# Designing a minibinder against a Paracoccaceae glutaredoxin

The starting design is a 79-residue minibinder that presents several strands and loops to its target, a glutaredoxin family protein from Paracoccaceae. Every structure and binding outcome described here is a computational prediction, not a measurement.

Target: MSHSNVEIYTTPTCPDCATLKRWLAAQGVHYVERDLTNPRIAEEARRRTGLRVAPITLVDGKAIWGTAAQQLPRLRRLLAADHAF

Starting design: SMARYVVAMLFQDGTMETRTITAKSILEALAIVLKEYKDLAKVRIRLVGEKRAHFYNVYEDDKGNLSAKARGVKPDPDQ

Predicted structure:
Amino acid sequence: MSHSNVEIYTTPTCPDCATLKRWLAAQGVHYVERDLTNPRIAEEARRRTGLRVAPITLVDGKAIWGTAAQQLPRLRRLLAADHAF
Amino acid sequence: SMARYVVAMLFQDGTMETRTITAKSILEALAIVLKEYKDLAKVRIRLVGEKRAHFYNVYEDDKGNLSAKARGVKPDPDQ
């Protein structure tokens, strides 16, 4: 269904992370979760994005961050466009 | 000789725009939009009158210059 590559950097007790993961799953979007409590993953996130926050969602390598409420409108538009692009 | 291309653009914020560009080739039409627009994520270009479109992913380098990588040619969803 989705052609976009989706990755999400999370922490275990992050409510916004849980919200985003639940939403992605409800849309049937395959995503790769990367756990920031692993030091190697945390370093990877910093290297790739320059950010030290959670959640960070990457859509085709482009980082989106902020609360779930801040991220969802953009994620909704990008993923809805998959069929046209 | 010049031709007309329908160029659909997806921006990084998820909004879309479509326009027609007159250009000497599909690659010239692509180059025009990569130079003219910021924050492009994907581009679809079709020669007016054809059913198939060319699909591109757009990338930005450290200096802010845009480039594109072709993903394929397939039926235009708007045709």

The binder gathers Ala8, Leu10, Met16, Lys42, Arg44 and Phe55 around the target's terminal Phe85. Binder Lys42 also forms salt bridges with target Asp60 and Asp82, while binder Arg44 and Arg71 hydrogen-bond to the backbone of the target's tail. From a loop, binder Gln12 and Asp13 reach target Arg74 and Arg77, respectively.

Each mutant is built on the best design so far and compared with it. Substituted positions always belong to the binder.

## Mutant 1

Met16→Leu in strand 2, with Lys42→Arg and Val43→Ile in strand 3, is predicted to be deleterious. Met16 and Lys42 originally pack against target Phe85, which Val43 only grazes, but the mutant has no reliable docking position. Even conservative substitutions change shape, which may matter around a closely surrounded ring. The starting design is kept.

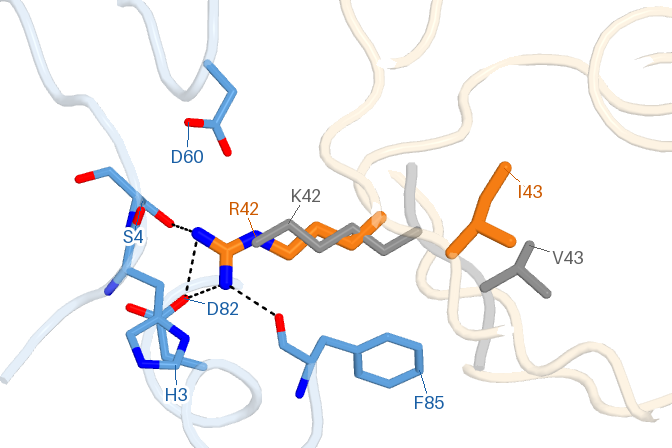
Lys42→Arg and Val43→Ile near target Asp60, Asp82 and Phe85, with old side chains gray, new ones orange and target residues blue. Throughout, dashed lines are the polar contacts of just the one model drawn; the discussion ignores those that don't recur across predictions.

## Mutant 2

With Leu10→Glu in strand 1, Asp13→Thr in the following loop and Thr15→Ile in strand 2, the design ranks far lower. The model cannot place it with confidence. Leu10 normally contacts target Ala81 and Phe85, a nonpolar setting that probably suits a carboxylate poorly. Asp13's backbone-mediated hydrogen bond with target Arg77 is also at stake, whereas Thr15 hardly meets that arginine.

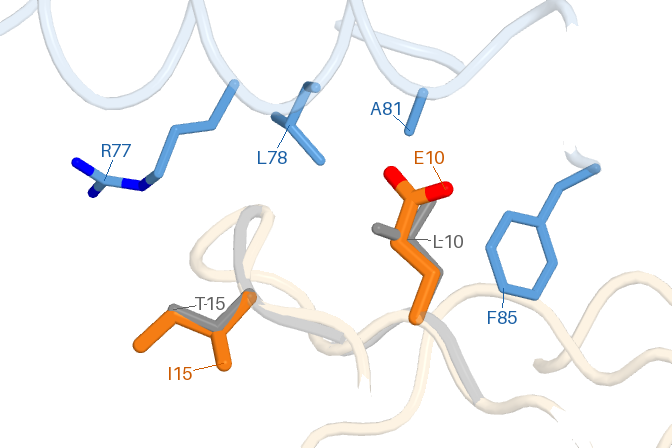
Leu10→Glu and Thr15→Ile overlaid on the earlier pose, near target Arg77, Ala81 and Phe85.

## Mutant 3

Combining Leu10→Tyr and Thr15→Trp with Arg71→Ile in strand 5 makes binding much less likely, by the model. No convincing complex emerges. The larger rings could crowd the region beside target Phe85 and Arg77, and an isoleucine side chain cannot reproduce Arg71's hydrogen bond to the Phe85 backbone.

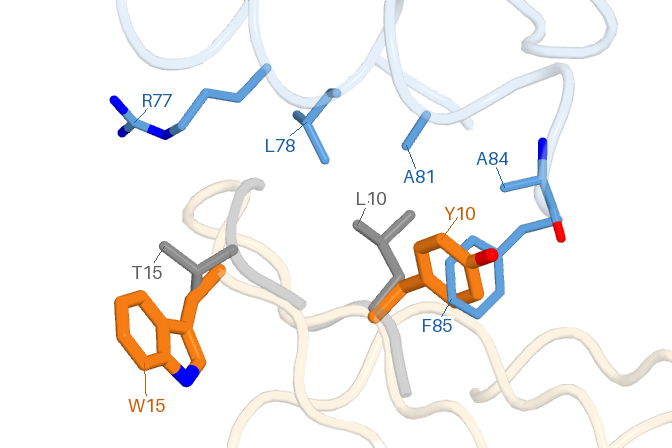
Leu10→Tyr and Thr15→Trp overlaid on the earlier pose, near target Arg77, Leu78 and Phe85.

## Mutant 4

The mutant carrying Gln12→Trp, Arg44→Gly and Pro77→Gln is far inferior by the score. Its placement is uncertain. In the starting design, the loop residues Gln12 and Pro77 rest against target Lys62 and Ala84, respectively. Arg44, in strand 3, bonds to the Ala84 backbone and packs on Phe85, and glycine has no side chain for either task.

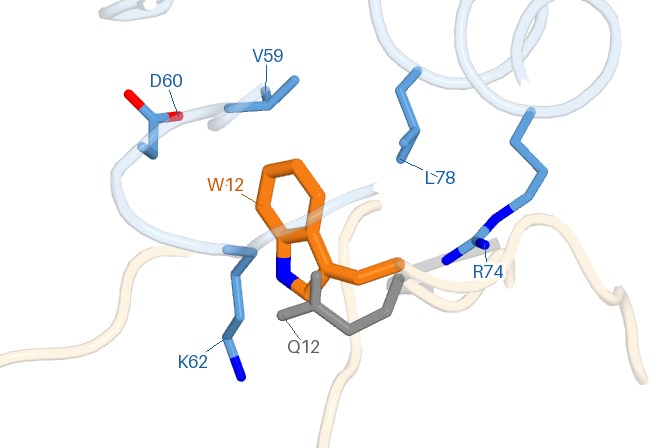
Gln12→Trp near target Lys62, Arg74 and Leu78.

## Mutant 5

Met16→Glu, Phe55→Asn in strand 4 and Lys74→Arg in strand 5 together rank lower. Met16 and Phe55 both contact target Phe85 beforehand, while Lys74 merely brushes target His3. The mutant yields no dependable pose. Losing an aromatic neighbour of Phe85 is a plausible cost, though these substitutions are not tested separately.

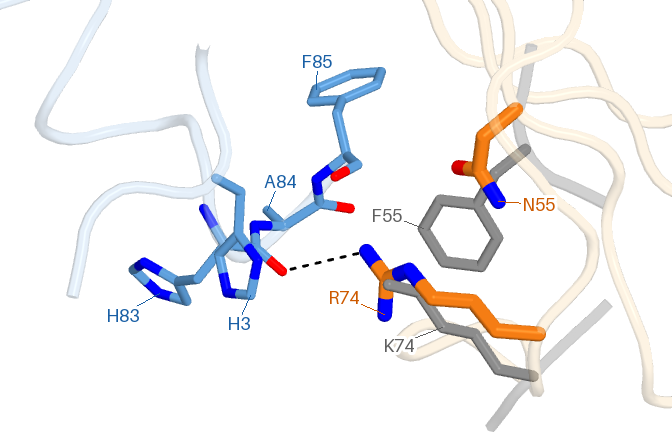
Lys74→Arg and Phe55→Asn near target His3, His83 and Phe85.

## Mutant 6

The combination of Leu10→Trp, Gln12→Ser and Pro77→Trp is predicted to be strongly deleterious. The binding mode is left unresolved. Tryptophans may fit badly where Leu10 and Pro77 meet the target's tail, and serine offers less surface to target Lys62 than glutamine does. The starting design remains the best so far.

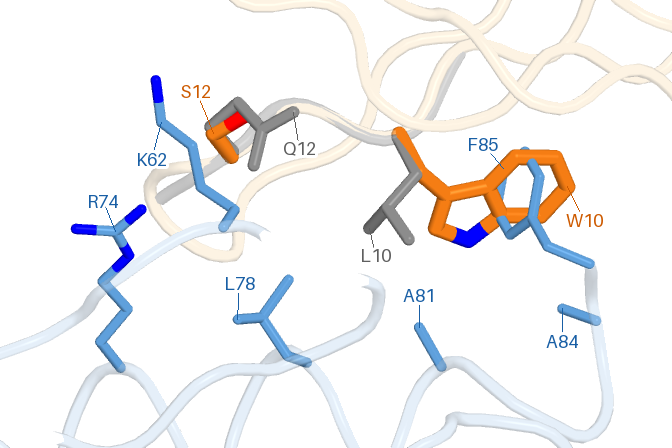
Leu10→Trp and Gln12→Ser overlaid on the earlier pose, near target Lys62, Arg74 and Phe85.

## Mutant 7

Met16→Glu and Lys74→Arg, now with Glu60→Leu in strand 4, rank far higher. Glu16 still packs on target Phe85 and adds a salt bridge to target Arg77. Where Glu60 had no steady contact, Leu60 pairs its backbone with that of target Asp60 and lies against Gly61 and Lys62. Removing a negative charge near that aspartate may ease the approach. Binder Arg74 only skims the target's termini.

The pose shifts: binder Leu10 trades target Ala81 for Leu78, binder Lys42 trades its Asp60 salt bridge for a hydrogen bond to the Leu78 backbone, and binder Asn57 bonds to Asp60. Binder Asp13 loses its bond with target Arg77.

The contrast with mutant 5 points to gaining Leu60, keeping Phe55, or both. All three substitutions are carried forward.

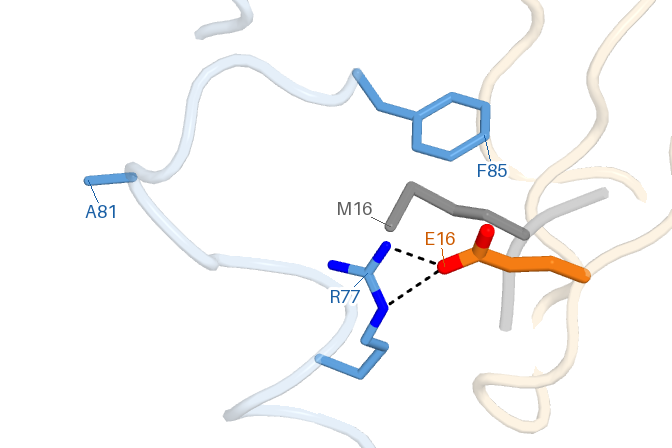
Met16→Glu near target Arg77, Ala81 and Phe85.

## Mutant 8

Introducing Leu10→Lys, Leu60→Pro and Arg74→Tyr gives a design far inferior by the score. It finds no credible pose. Lysine brings a positive charge to where Leu10 touches target Arg77, Leu78 and Phe85. Proline lacks an amide hydrogen and could disrupt the backbone pairing with target Asp60. Binder Arg74 has only glancing contacts to lose.

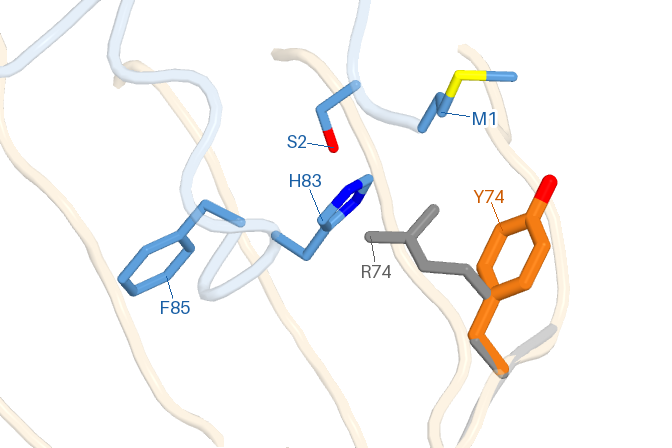
Arg74→Tyr overlaid on the earlier pose, near target Met1, Ser2, His83 and Phe85.

## Mutant 9

Leu47→Arg in strand 3 and Asp62→Lys in a loop are predicted to be beneficial as a pair. Binder position 47 makes no steady target contact before or after. Asp62 had a backbone-mediated hydrogen bond with target Arg47, while the new lysine forms a salt bridge with target Glu44 and packs on Arg48. These gains may outweigh its closeness to the like charges of target Arg34 and Arg48. Binder Asn57 also gains a bond to target Ser4. Both substitutions join the best design so far.

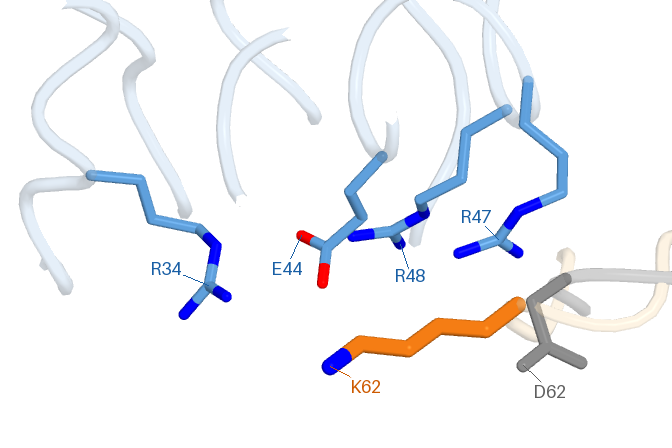
Asp62→Lys near target Arg34, Glu44, Arg47 and Arg48.

## Mutant 10

With Leu10→Lys, Glu16→Thr and the reversion Lys62→Asp, the model finds binding much less likely. No pose is well supported. Threonine cannot form the salt bridge to target Arg77, aspartate cannot form the one to target Glu44, and lysine again replaces a nonpolar contact with target Leu78 and Phe85.

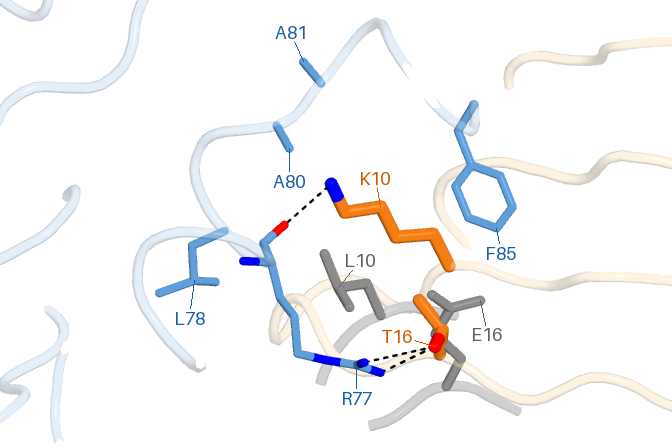
Leu10→Lys and Glu16→Thr near target Arg77, Leu78 and Phe85.

## Mutant 11

Leu10→Val and Phe11→Leu in strand 1, together with Arg44→Trp, rank far lower. The docking becomes unreliable. Valine is nonpolar but may be too short to span target Leu78 and Phe85, and tryptophan is unlikely to preserve Arg44's bond to the target Ala84 backbone. Phe11 makes only marginal contact with target Leu78.

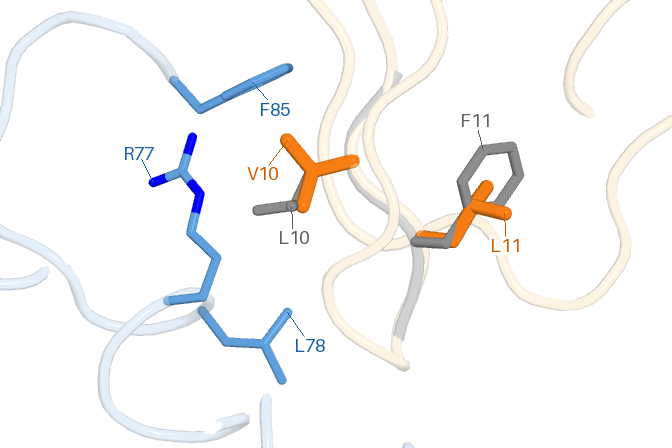
Leu10→Val and Phe11→Leu overlaid on the earlier pose, near target Arg77, Leu78 and Phe85.

## Mutant 12

Asp13→Asn, Leu60→His and Arg74→Lys are predicted to be highly deleterious together. His60 keeps the backbone pairing with target Asp60 and the packing on Lys62, but not on Gly61. Binder Arg74, which by now bonds to the backbone of target His83 and Phe85, gives way to a lysine with no steady contact. Asn13 loses a faint contact with target Arg74.

Binder Val58 also loses its hydrogen bond with target Lys62, and binder Lys62 its salt bridge to Glu44. A new bond from binder Arg71 to the target Phe85 backbone apparently does not compensate.

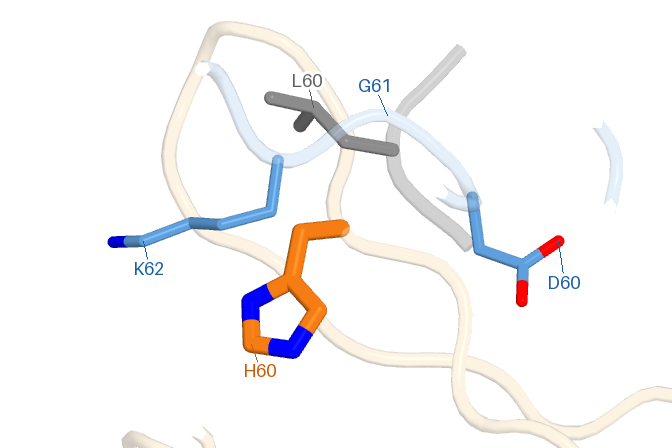
Leu60→His near target Asp60, Gly61 and Lys62.

## Mutant 13

A design with Leu40→Arg and Lys42→Ser in strand 3, plus Leu60→Tyr, is far inferior by the score. The model settles on no trustworthy arrangement. Arginine adds positive charge where Leu40 grazes target Lys62, and serine is probably too short to reach target Leu78 and Phe85 as Lys42 does. Tyrosine may also fit less well than leucine against target Gly61.

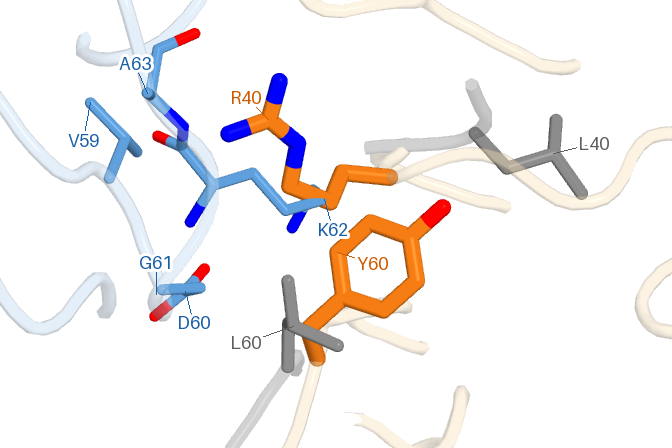
Leu60→Tyr and Leu40→Arg overlaid on the earlier pose, near target Asp60, Gly61 and Lys62.

## Mutant 14

Glu16→Pro with the reversions Leu60→Glu and Lys62→Asp ranks much lower. The complex cannot be modelled with confidence. The side chains that paired with target Arg77 and Glu44 are gone, and a negative charge returns near target Asp60. Proline could also distort strand 2.

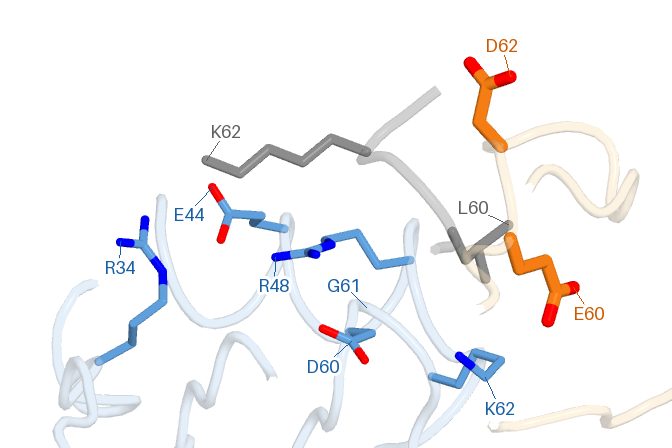
Lys62→Asp and Leu60→Glu overlaid on the earlier pose, near target Glu44, Arg48, Asp60 and Lys62.

## Mutant 15

Leu10→Asn, Gly14→Trp in strand 2 and Arg71→Ser leave the design far less likely to bind, by the model. Its position on the target is indeterminate. Asparagine is a polar replacement beside target Leu78 and Phe85, and tryptophan adds bulk where Gly14 just reaches target Arg77. Serine probably cannot maintain Arg71's current packing and backbone bond at target His3. Mutant 9 remains the best design so far.

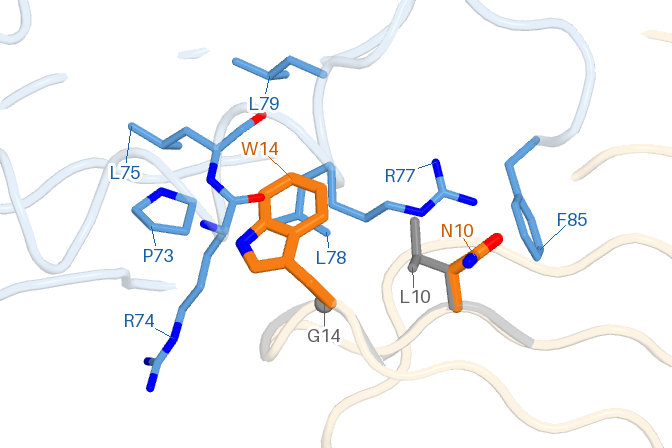
Leu10→Asn and Gly14→Trp overlaid on the earlier pose, near target Arg77, Leu78 and Phe85.

## Mutant 16

Arg4→Glu and Phe11→Tyr in strand 1, with Ala68→Gly in strand 5, are superior by the score. Binder positions 4 and 68 have no steady target contact in either form, and Tyr11 grazes target Leu78 as phenylalanine did. The only new interaction puts binder Glu16 near the like charge of target Asp82, so the contacts do not explain the gain. All three substitutions are carried forward.

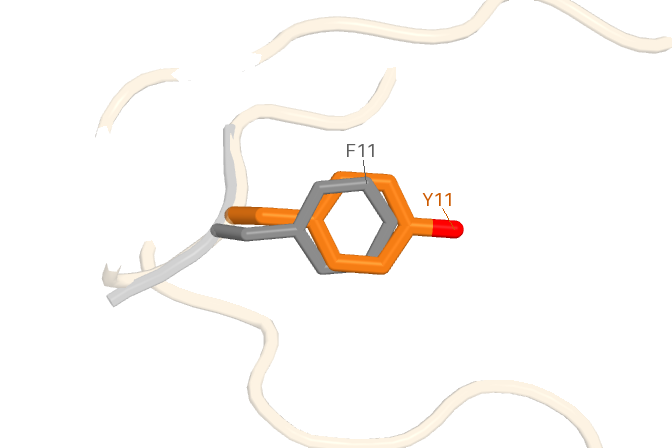
Phe11→Tyr, with no target residue close enough to be drawn.

## Mutant 17

Asn57→Tyr and Leu60→Val in strand 4, along with Arg71→Val, are predicted to be strongly deleterious. No secure pose results. Asn57 hydrogen-bonds to target Ser4 and Asp60, a compact arrangement that tyrosine probably cannot copy. Val60 has less reach toward target Gly61 and Lys62, and the Val71 side chain cannot make the bonds that Arg71 now forms with the backbone of target Ser2 and Phe85.

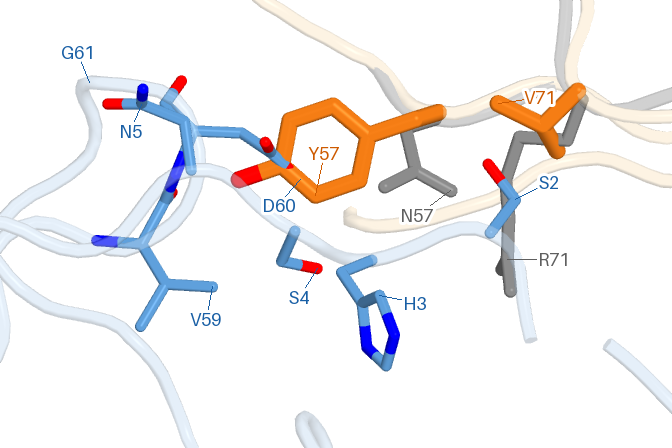
Asn57→Tyr and Arg71→Val overlaid on the earlier pose, near target Ser2, Ser4 and Asp60.

## Mutant 18

Pairing Met9→Leu in strand 1 with Arg74→Thr ranks the design far lower. Leu9 brushes target Phe85 just as methionine did. Thr74, however, loses the arginine's bond to the target His83 backbone, and binder Pro77 no longer packs on target Ala84. With mutant 12, this suggests that binder Arg74 helps hold the tail, although an effect of Leu9 on the fold cannot be excluded.

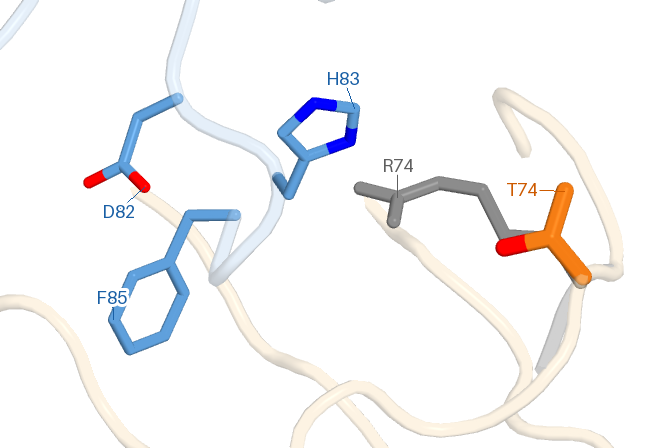
Arg74→Thr near target Asp82, His83 and Phe85.

## Mutant 19

Asp13→Tyr in the loop and Ala41→Tyr in strand 3 are far inferior by the score. The mutant lacks a convincing binding mode. Asp13 lies at the edge of target Arg74, and Ala41 lightly touches target Lys62 and Leu78. Such slight contact need not mean there is room for a large ring. Neither substitution is kept.

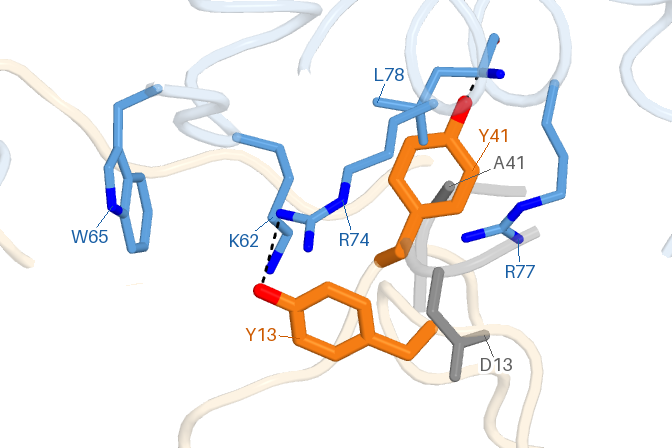
Ala41→Tyr and Asp13→Tyr near target Lys62, Arg74 and Leu78.

## The final design

Mutant 16 is the best design overall, ranking far above the start with a confidently predicted interface. It carries Arg4→Glu, Phe11→Tyr, Met16→Glu, Leu47→Arg, Glu60→Leu, Asp62→Lys, Ala68→Gly and Lys74→Arg.

Final design: SMAEYVVAMLYQDGTEETRTITAKSILEALAIVLKEYKDLAKVRIRRVGEKRAHFYNVYLDKKGNLSGKARGVRPDPDQ

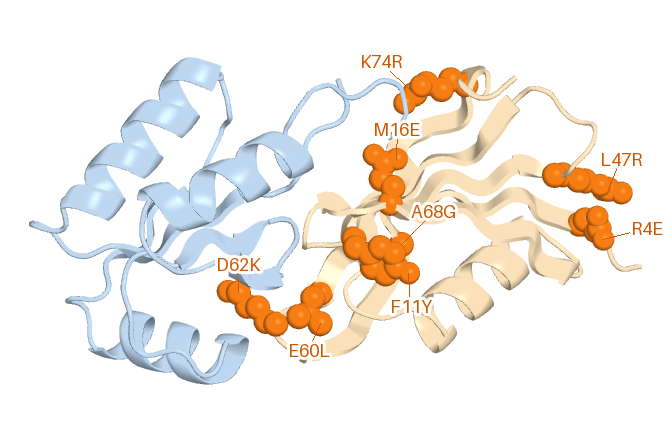
The final complex, with the target pale blue, the binder pale orange and side chains that differ from the start as orange spheres.

## What the predictions favor for this target

Because substitutions were always made in groups, preferences at individual positions are inferences.

The predictions favor enclosing target Phe85 with the nonpolar surfaces of binder Ala8, Leu10, Glu16, Lys42 and Phe55. Leucine appears especially well matched at position 10, where it also meets target Leu78: every mutant with a charged, polar, aromatic or shorter replacement ranks far lower. Around this patch, the long side chains of binder Lys42, Arg44, Arg71 and Arg74 donate hydrogen bonds to the backbone of the target's C-terminal region.

A second anchor lies along target Asp60, Gly61 and Lys62. Here the predictions favor backbone pairing, with leucine at binder position 60 and a compact hydrogen-bonding asparagine at 57. At the margins, they favor an acid at binder position 16 facing target Arg77 and a lysine at 62 reaching target Glu44.

The changes to avoid are replacing either anchoring leucine, shortening the basic side chains that hold the tail, giving up the marginal salt bridges, and adding bulky rings at the rim of the interface.